Q: What chemical problem does this site pose for a nanobody?

A: The target, NADH dehydrogenase [ubiquinone] 1 alpha subcomplex subunit 2 from Echinostomatoidea, presents a helical surface rich in basic residues beside an exposed strand edge. A binder must accommodate charges, greasy patches and backbone groups together. All structures and binding effects here are computed and would need experiments to confirm them.

Q: The target sequence is: MSTTMASLAKFGPKVKELRILLSPSAVSSKGTREFLTKHYATLKRENPQLKFMIREAQGTSPKVYTRYEYGKEAMISLVDNSAEEVLEKIKDLSRC

The starting nanobody is: QVQLVESGGGSVQAGGSLRLSCAASGSISSILEMGWFRQAPGKEREGVAALELGVGGTYYADSVKGRFTVSLDNAKNTVYLQMNSLKPEDTALYYCAAVAFVPVAPGEKELEIYWGQGTQVTVSA

Co-folded model of the target and the binder:
């Protein structure tokens, strides 16, 4: 299983942290769990300067928080997204 | 914490081969990927090859595909980079890297990347 080392996403210096919250068991977080397994380590390798956090809690809906300079934050829901839809949302964040 | 120790760099003529090694120690059960980066003078550090420790997926830069092979010896926690058909443009400082989970609180963890100190590869025409 060999693939080209293609960039998934490159973030600019103003993005300081990604934080993904999800349920370890709920169906609404299934795609987010798959995304984390498939892609999160690769994203860290491509963006070594960026913090990549994961928080699991029962009863939480899946979402990603992005922290920027000066304490600014944004949140995007990942409810019922497939792993590929989560990846596309993360790619969209990198283009900002 | 993860420590990475590299070896195997050196000088070789174009067309030659070298094998780099990177031994991991410390919290090795938390490592998700290991791989190799390189940096030539005046250029940005670039990814060369990487290996997922679970299912064994591998990744290569286009410029090295077919010539370089990344592999793992699980018993020794050592990743290798076999470099064949070397070209002068492969000259660079080669770094081992590992991506691992680090727990930071109950139910919460962070991805961290650890770097080796680098090993020089020089390919003469």
């Amino acid at each position: 299983m060999s693939t080209t080392m293609a960039s998934l996403a490159k973030f600019g210096p103003k993005v300081k942290e990604l934080r993904i919250l999800l349920s370890p068991s709920a169906v609404s977080s299934k795609g987010t769990r798959e995304f984390l397994t498939k892609h999160y380590a690769t994203l860290k390798r491509e963006n070594p300067q960026l913090k990549f956090m994961i928080r699991e809690a029962q009863g939480t809906s899946p979402k990603v928080y992005t922290r920027y300079e000066y304490g600014k934050e944004a949140m995007i829901s990942l409810v019922d997204n497939s792993a590929e839809e989560v990846l596309e949302k993360i790619k969209d964040l990198s283009r900002c | 914490q993860v420590q990475l120790v590299e070896s195997g760099g050196g000088s070789v003529q174009a067309g030659g081969s070298l094998r780099l090694s990177c031994a991991a120690s410390g919290s090795i059960s938390s490592i998700l990927e290991m791989g190799w980066f390189r940096q030539a003078p005046g250029k940005e550090r670039e990814g060369v090859a990487a290996l997922e420790l679970g299912v064994g997926g591998t990744y290569y830069a286009d410029s090295v595909k077919g010539r370089f092979t990344v592999s793992l010896d699980n018993a020794k926690n050592t990743v290798y980079l076999q470099m064949n058909s070397l070209k002068p443009e492969d000259t660079a400082l080669y770094y081992c890297a590992a991506v691992a989970f680090v727990p930071v609180a109950p139910g919460e963890k962070e991805l961290e990347i650890y770097w080796g100190q680098g090993t020089q590869v020089t390919v003469s025409a």

How do they meet?

A: With both chains numbered sequentially, binder CDR3 pairs with target strand residues F52, I54 and E56, while binder E33 in CDR1 forms a salt bridge with target R45. This design is the baseline until a variant outperforms it.

Q: What do L32→F in CDR1, G57→R in CDR2 and P106→K in CDR3 do?

A: They are predicted to diminish binding sharply. Binder F32 still touches target A41, R57 meets target M1, and K106 finds no steady partner. Binder E33 loses its hydrogen bond to target T42. Added positive charge may suit this basic surface poorly, but no mutation is isolated.

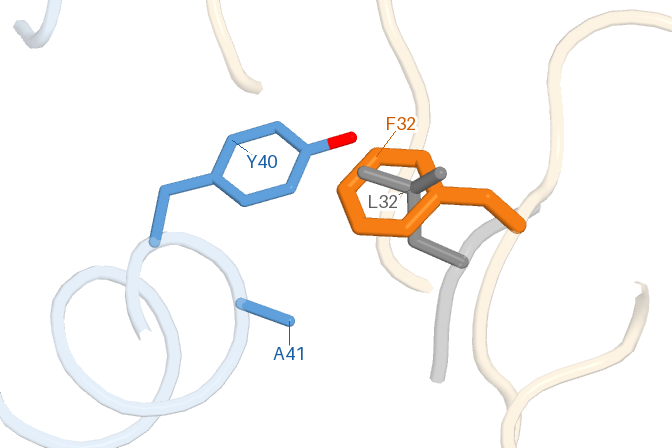
L32→F near target Y40 and A41, with the old side chain gray, the new one orange and target residues blue. Only one of the repeated predictions is pictured each time, with dashes for its possible hydrogen bonds; the description keeps to bonds found in a majority of the models.

Q: What about Y59→F in CDR2, with K109→R and L111→Y in CDR3?

A: Predicted binding is greatly diminished. Binder F59 adds target R45, R109 forms a salt bridge with target E56, and Y111 reaches target I54. However, binder L32 and V99 leave target A41, suggesting that the bulkier CDR3 shifts the fit against the helix.

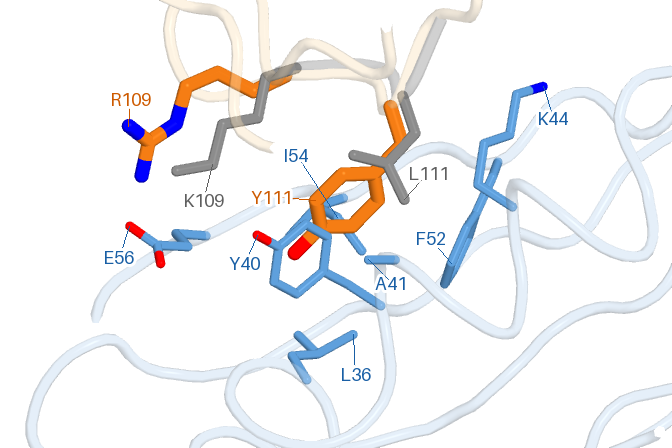
L111→Y and K109→R near target Y40, K44, F52, I54 and E56.

Q: And V99→L, E108→Y and L111→W, all in CDR3?

A: These are predicted to diminish binding severely, leaving no reliable pose. In the baseline, binder V99 and L111 both lie against target K44, and E108 against target M53. Crowding is plausible, since every replacement is larger.

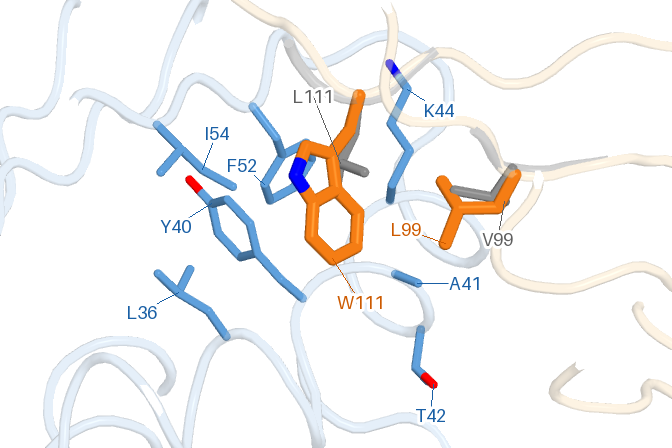
L111→W and V99→L, overlaid on the earlier pose, near target Y40, A41, K44 and F52.

Q: How do G57→L, E110→F and I113→V fare?

A: The prediction is diminished binding. Binder L57 has no lasting contact, and V113 still meets target K44 and P48. At CDR3 position 110, phenylalanine keeps target M53 but loses K51, whose charge may favor the original glutamate.

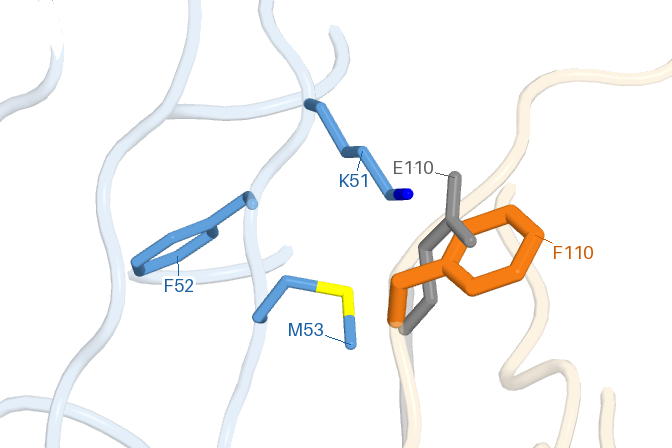
E110→F near target K51, F52 and M53.

Q: What follows from E52→N in CDR2 and K109→Y?

A: They are predicted to boost binding, and both enter the baseline. Binder N52 grazes target T37 and K38, where glutamate only brushed K38. Binder Y109 retains the backbone hydrogen bond to target I54 but loses the packing there. These contacts leave the gain unexplained.

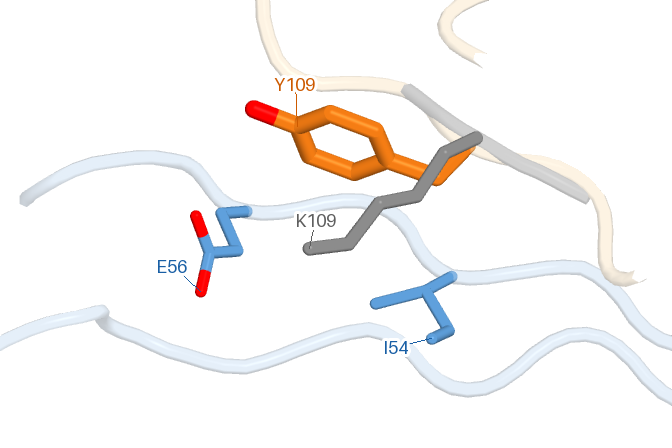
K109→Y near target I54 and E56.

Q: What of V55→L, L111→V and I113→V?

A: This combination is predicted to diminish binding. Binder L55 stays on target K38, and V111 keeps leucine's partners while adding target I54. Binder V113 loses target P48, and L32 leaves target A41. The shorter CDR3 side chains may seat less well, despite new backbone bonds from CDR2 to target T3 and M5.

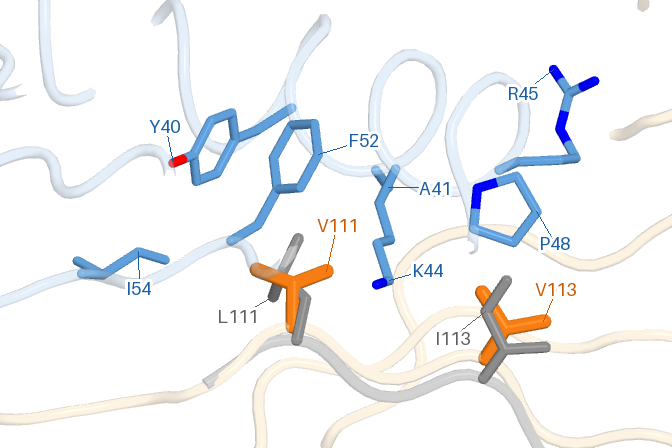
L111→V and I113→V near target Y40, K44, P48 and F52.

Q: Do Y109→F and I113→L matter?

A: Predicted binding is essentially unchanged, so the baseline stays. Binder F109 preserves the backbone bond to target I54, suggesting that the hydroxyl is dispensable. Binder L113 holds target P48 but gives up K44.

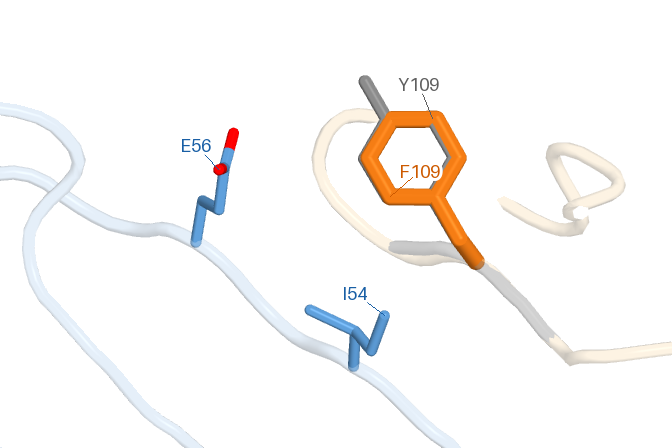
Y109→F near target I54 and E56.

Q: What happens with L111→G and I113→V?

A: They are predicted to diminish binding greatly. Binder G111 still bonds to the backbone of target F52, but leucine's packing against target Y40, K44 and F52 vanishes. Binder V113 keeps its partners, so the emptied hydrophobic patch is the likelier cause.

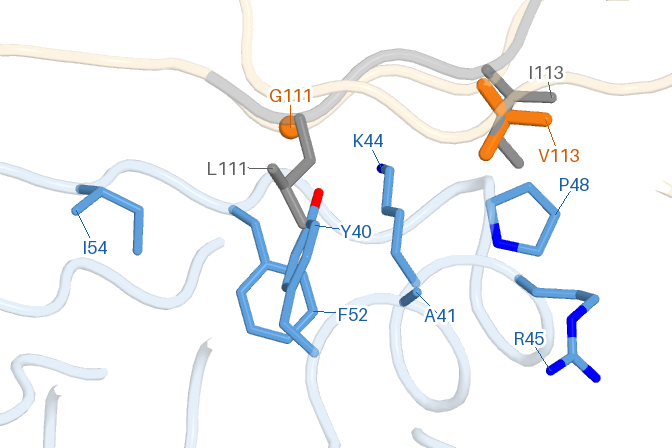
L111→G and I113→V near target Y40, K44, P48 and F52.

Q: And L32→N with E110→A?

A: Binding is steeply diminished in the prediction. Binder N32 puts a polar amide against the methyl group of target A41, while A110 keeps target M53 but loses K51. Either a poorer hydrophobic match or the missing charge could contribute.

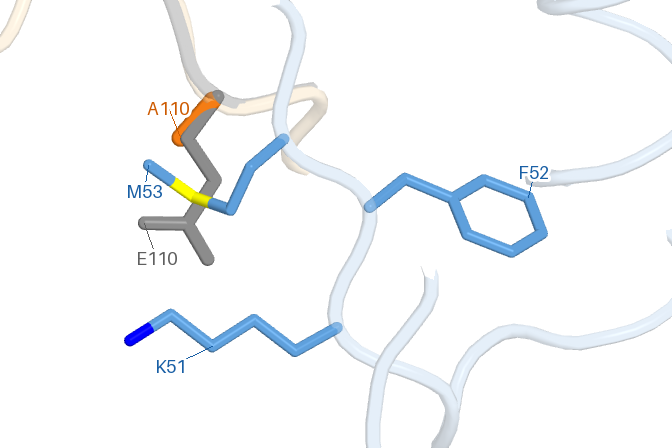
E110→A near target K51, F52 and M53.

Q: What do E33→R, N52→K and T58→Y bring?

A: They are predicted to diminish binding drastically, with no dependable pose. Binder N52 and T58 only skim the target in the baseline, whereas E33 engages target T42 and R45. Reversing that charge probably causes repulsion, perhaps compounded by a lysine near target K38.

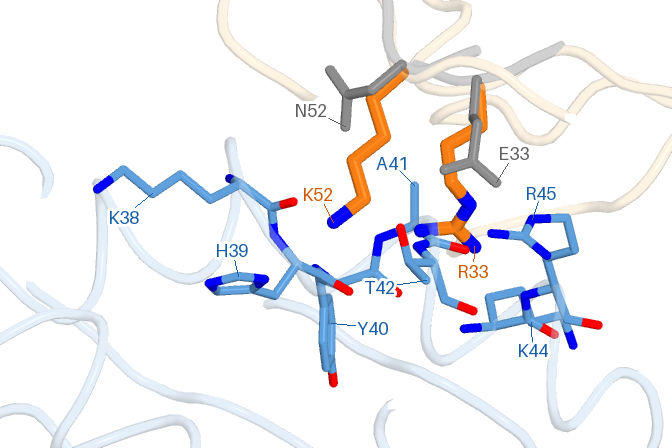
E33→R and N52→K, overlaid on the earlier pose, near target K38, T42 and R45.

Q: How about A50→L in CDR2 with L111→I?

A: Diminished binding is predicted. Binder L50 adds target M5 alongside R45, and I111 adds target I54. Yet binder E33 loses its bond to target T42, and V99 leaves target R45, so the altered shapes may disturb the helix contacts.

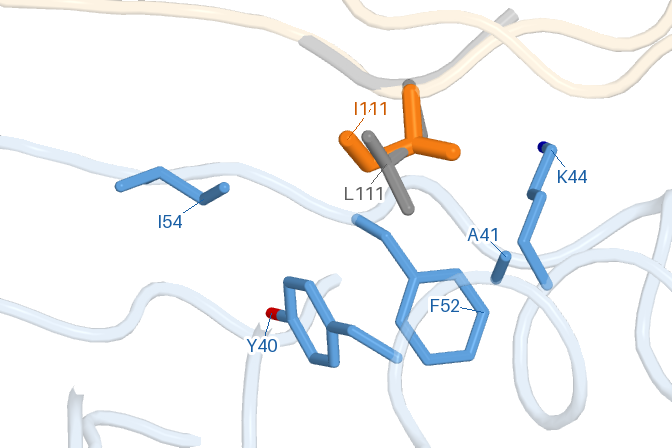
L111→I near target Y40, K44, F52 and I54.

Q: What is the effect of N52→Y and I113→V?

A: The pair is predicted to diminish binding heavily. Binder Y52 trades light contact with target T37 and K38 for packing on M5 and a hydrogen bond to T42. Binder V113 loses target P48. The ring may be too large here, though valine could share the blame.

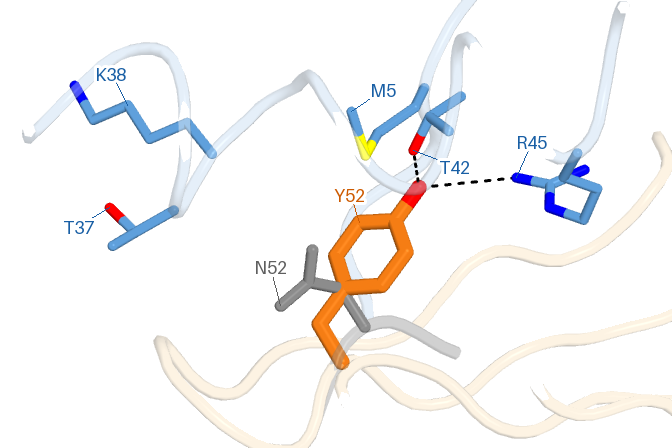
N52→Y near target M5, T37, K38 and T42.

Q: And L111→W with I113→T?

A: Predicted binding is severely diminished, and the pose becomes uncertain. Tryptophan may overfill leucine's place beside target Y40 and F52, while threonine offers less hydrophobic surface to target K44 and P48.

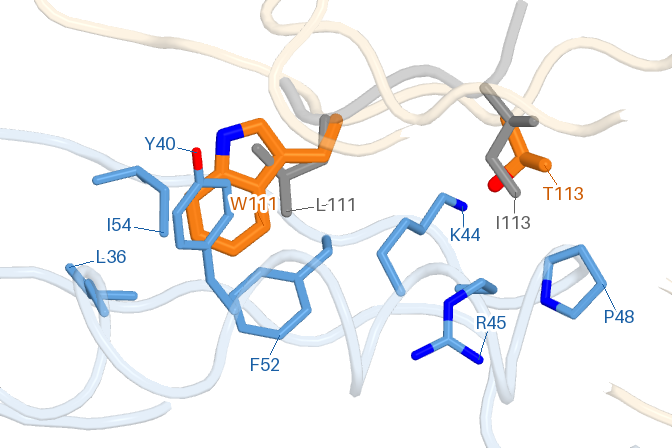
L111→W and I113→T near target Y40, K44, P48 and F52.

Q: What comes of V55→F and V104→S?

A: Binding is predicted to stay about level, and neither is kept. Binder F55 rests on target K38 as valine does, and S104 in CDR3 still only brushes target M53. Both positions seem tolerant, although binder E110 loses target K51 and I113 loses target K44 and P48.

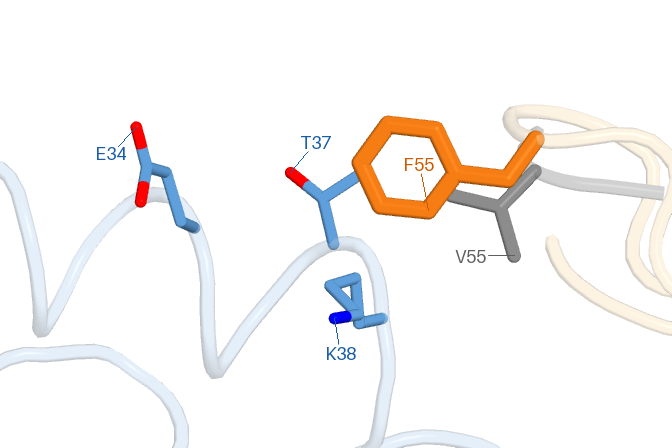
V55→F near target E34, T37 and K38.

Q: What about N52→L and Y109→S?

A: Together they are predicted to diminish binding. Binder L52 packs against target K38 more fully than asparagine, and S109 maintains the backbone bond to target I54. The contacts do not explain the decline, though serine generally favors strands less than tyrosine.

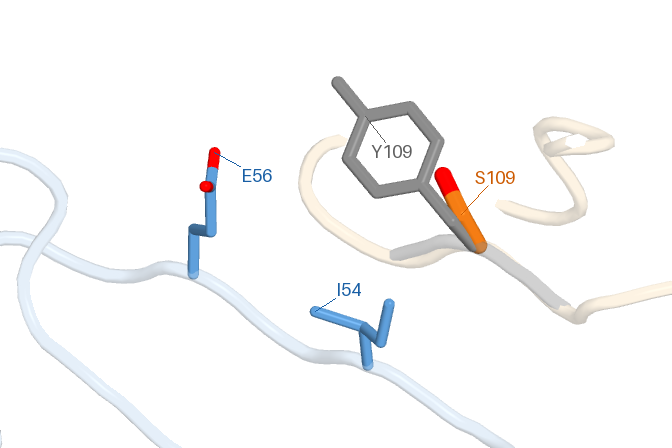
Y109→S near target I54 and E56.

Q: How do L32→F, Y109→A and L111→I perform?

A: The prediction is greatly diminished binding. Binder F32 remains on target A41, A109 keeps its backbone bond, and I111 adds target I54 and a hydrogen bond to K44. Binder E33 again loses target T42, and V99 loses target R45, hinting at a poorer helix fit.

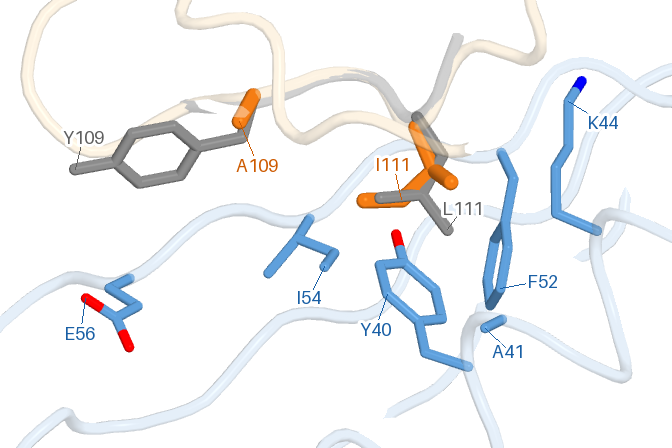
L111→I and Y109→A near target Y40, K44, F52 and I54.

Q: What do G54→K in CDR2, V104→I and Y109→K do?

A: They are predicted to boost binding, and all join the baseline. Binder K54 reaches target T37, where glycine had no steady contact, and N52 gains a hydrogen bond to the backbone of target K38. Binder K109 restores packing on target I54, while I104 only grazes target M53. The lysines' long hydrocarbon stems may supply useful packing, though credit cannot be divided.

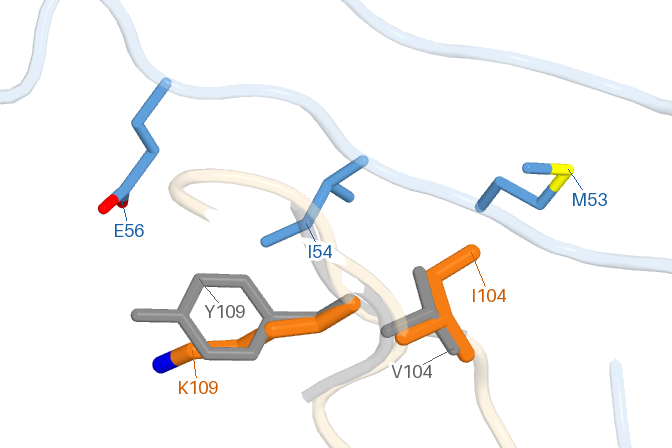
Y109→K and V104→I near target M53, I54 and E56.

Q: And L32→M with N52→V?

A: A boost in binding is predicted, and both are carried forward. Binder V52 replaces hydrogen bonds to the backbone of target T37 and K38 with packing on K38. Binder M32 exchanges packing on target A41 for light touches along L36, T37 and A41. Neighboring E33 gains packing on target A41 and T42 and a bond to the T42 backbone, so the pair may let it settle closer.

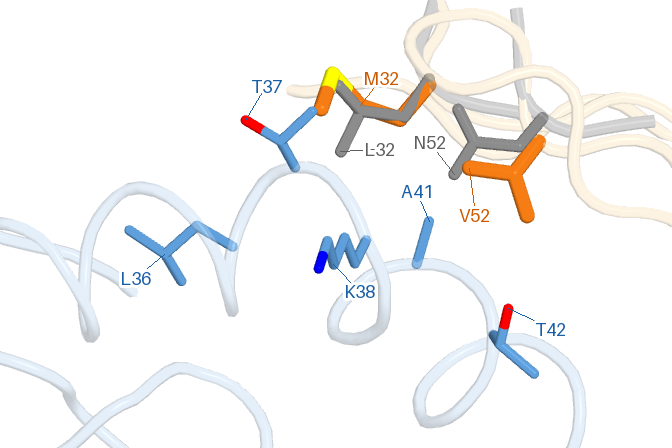
N52→V and L32→M near target L36, T37, K38, A41 and T42.

Q: Which design is best overall?

A: That latest variant, which differs from the start by L32→M, E52→V, G54→K and V104→I. It has a confidently modelled interface and is predicted to boost binding greatly over the start.

Its sequence is: QVQLVESGGGSVQAGGSLRLSCAASGSISSIMEMGWFRQAPGKEREGVAALVLKVGGTYYADSVKGRFTVSLDNAKNTVYLQMNSLKPEDTALYYCAAVAFVPIAPGEKELEIYWGQGTQVTVSA

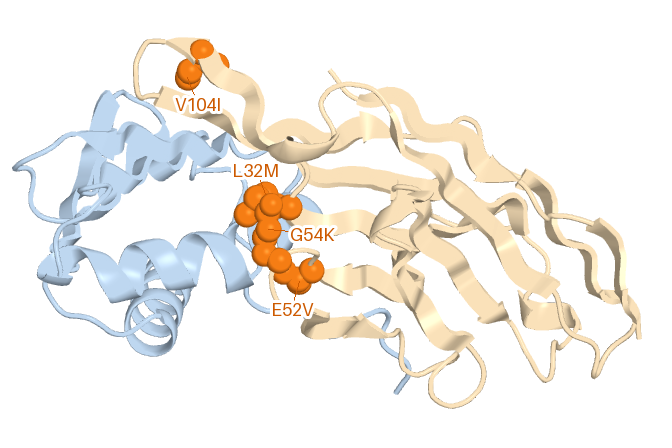
The final complex, with the target pale blue, the binder pale orange and side chains that differ from the start as orange spheres.

Q: What does this target want from a binder?

A: The predictions favor CDR3 backbone pairing through binder G107, K109 and L111, with leucine at 111 filling the patch formed by target Y40, K44 and F52. They favor glutamate at binder 33 for target T42 and R45, surrounded by hydrophobic F37, A50 and V99. Isoleucine or leucine suits binder 113 beside target P48, and glutamate is the safer choice at 110. Along target T37 and K38, the best design uses compact valines at binder 52 and 55, lysine at 54 and flexible methionine at 32.

Because mutations come in groups, the warnings are inferences: avoid replacing L111, reversing the charge at 33, placing aromatic rings at 32 or 52, or shrinking 109 or 113. Extra contacts alone do not reliably boost predicted binding, especially when the helix contacts suffer.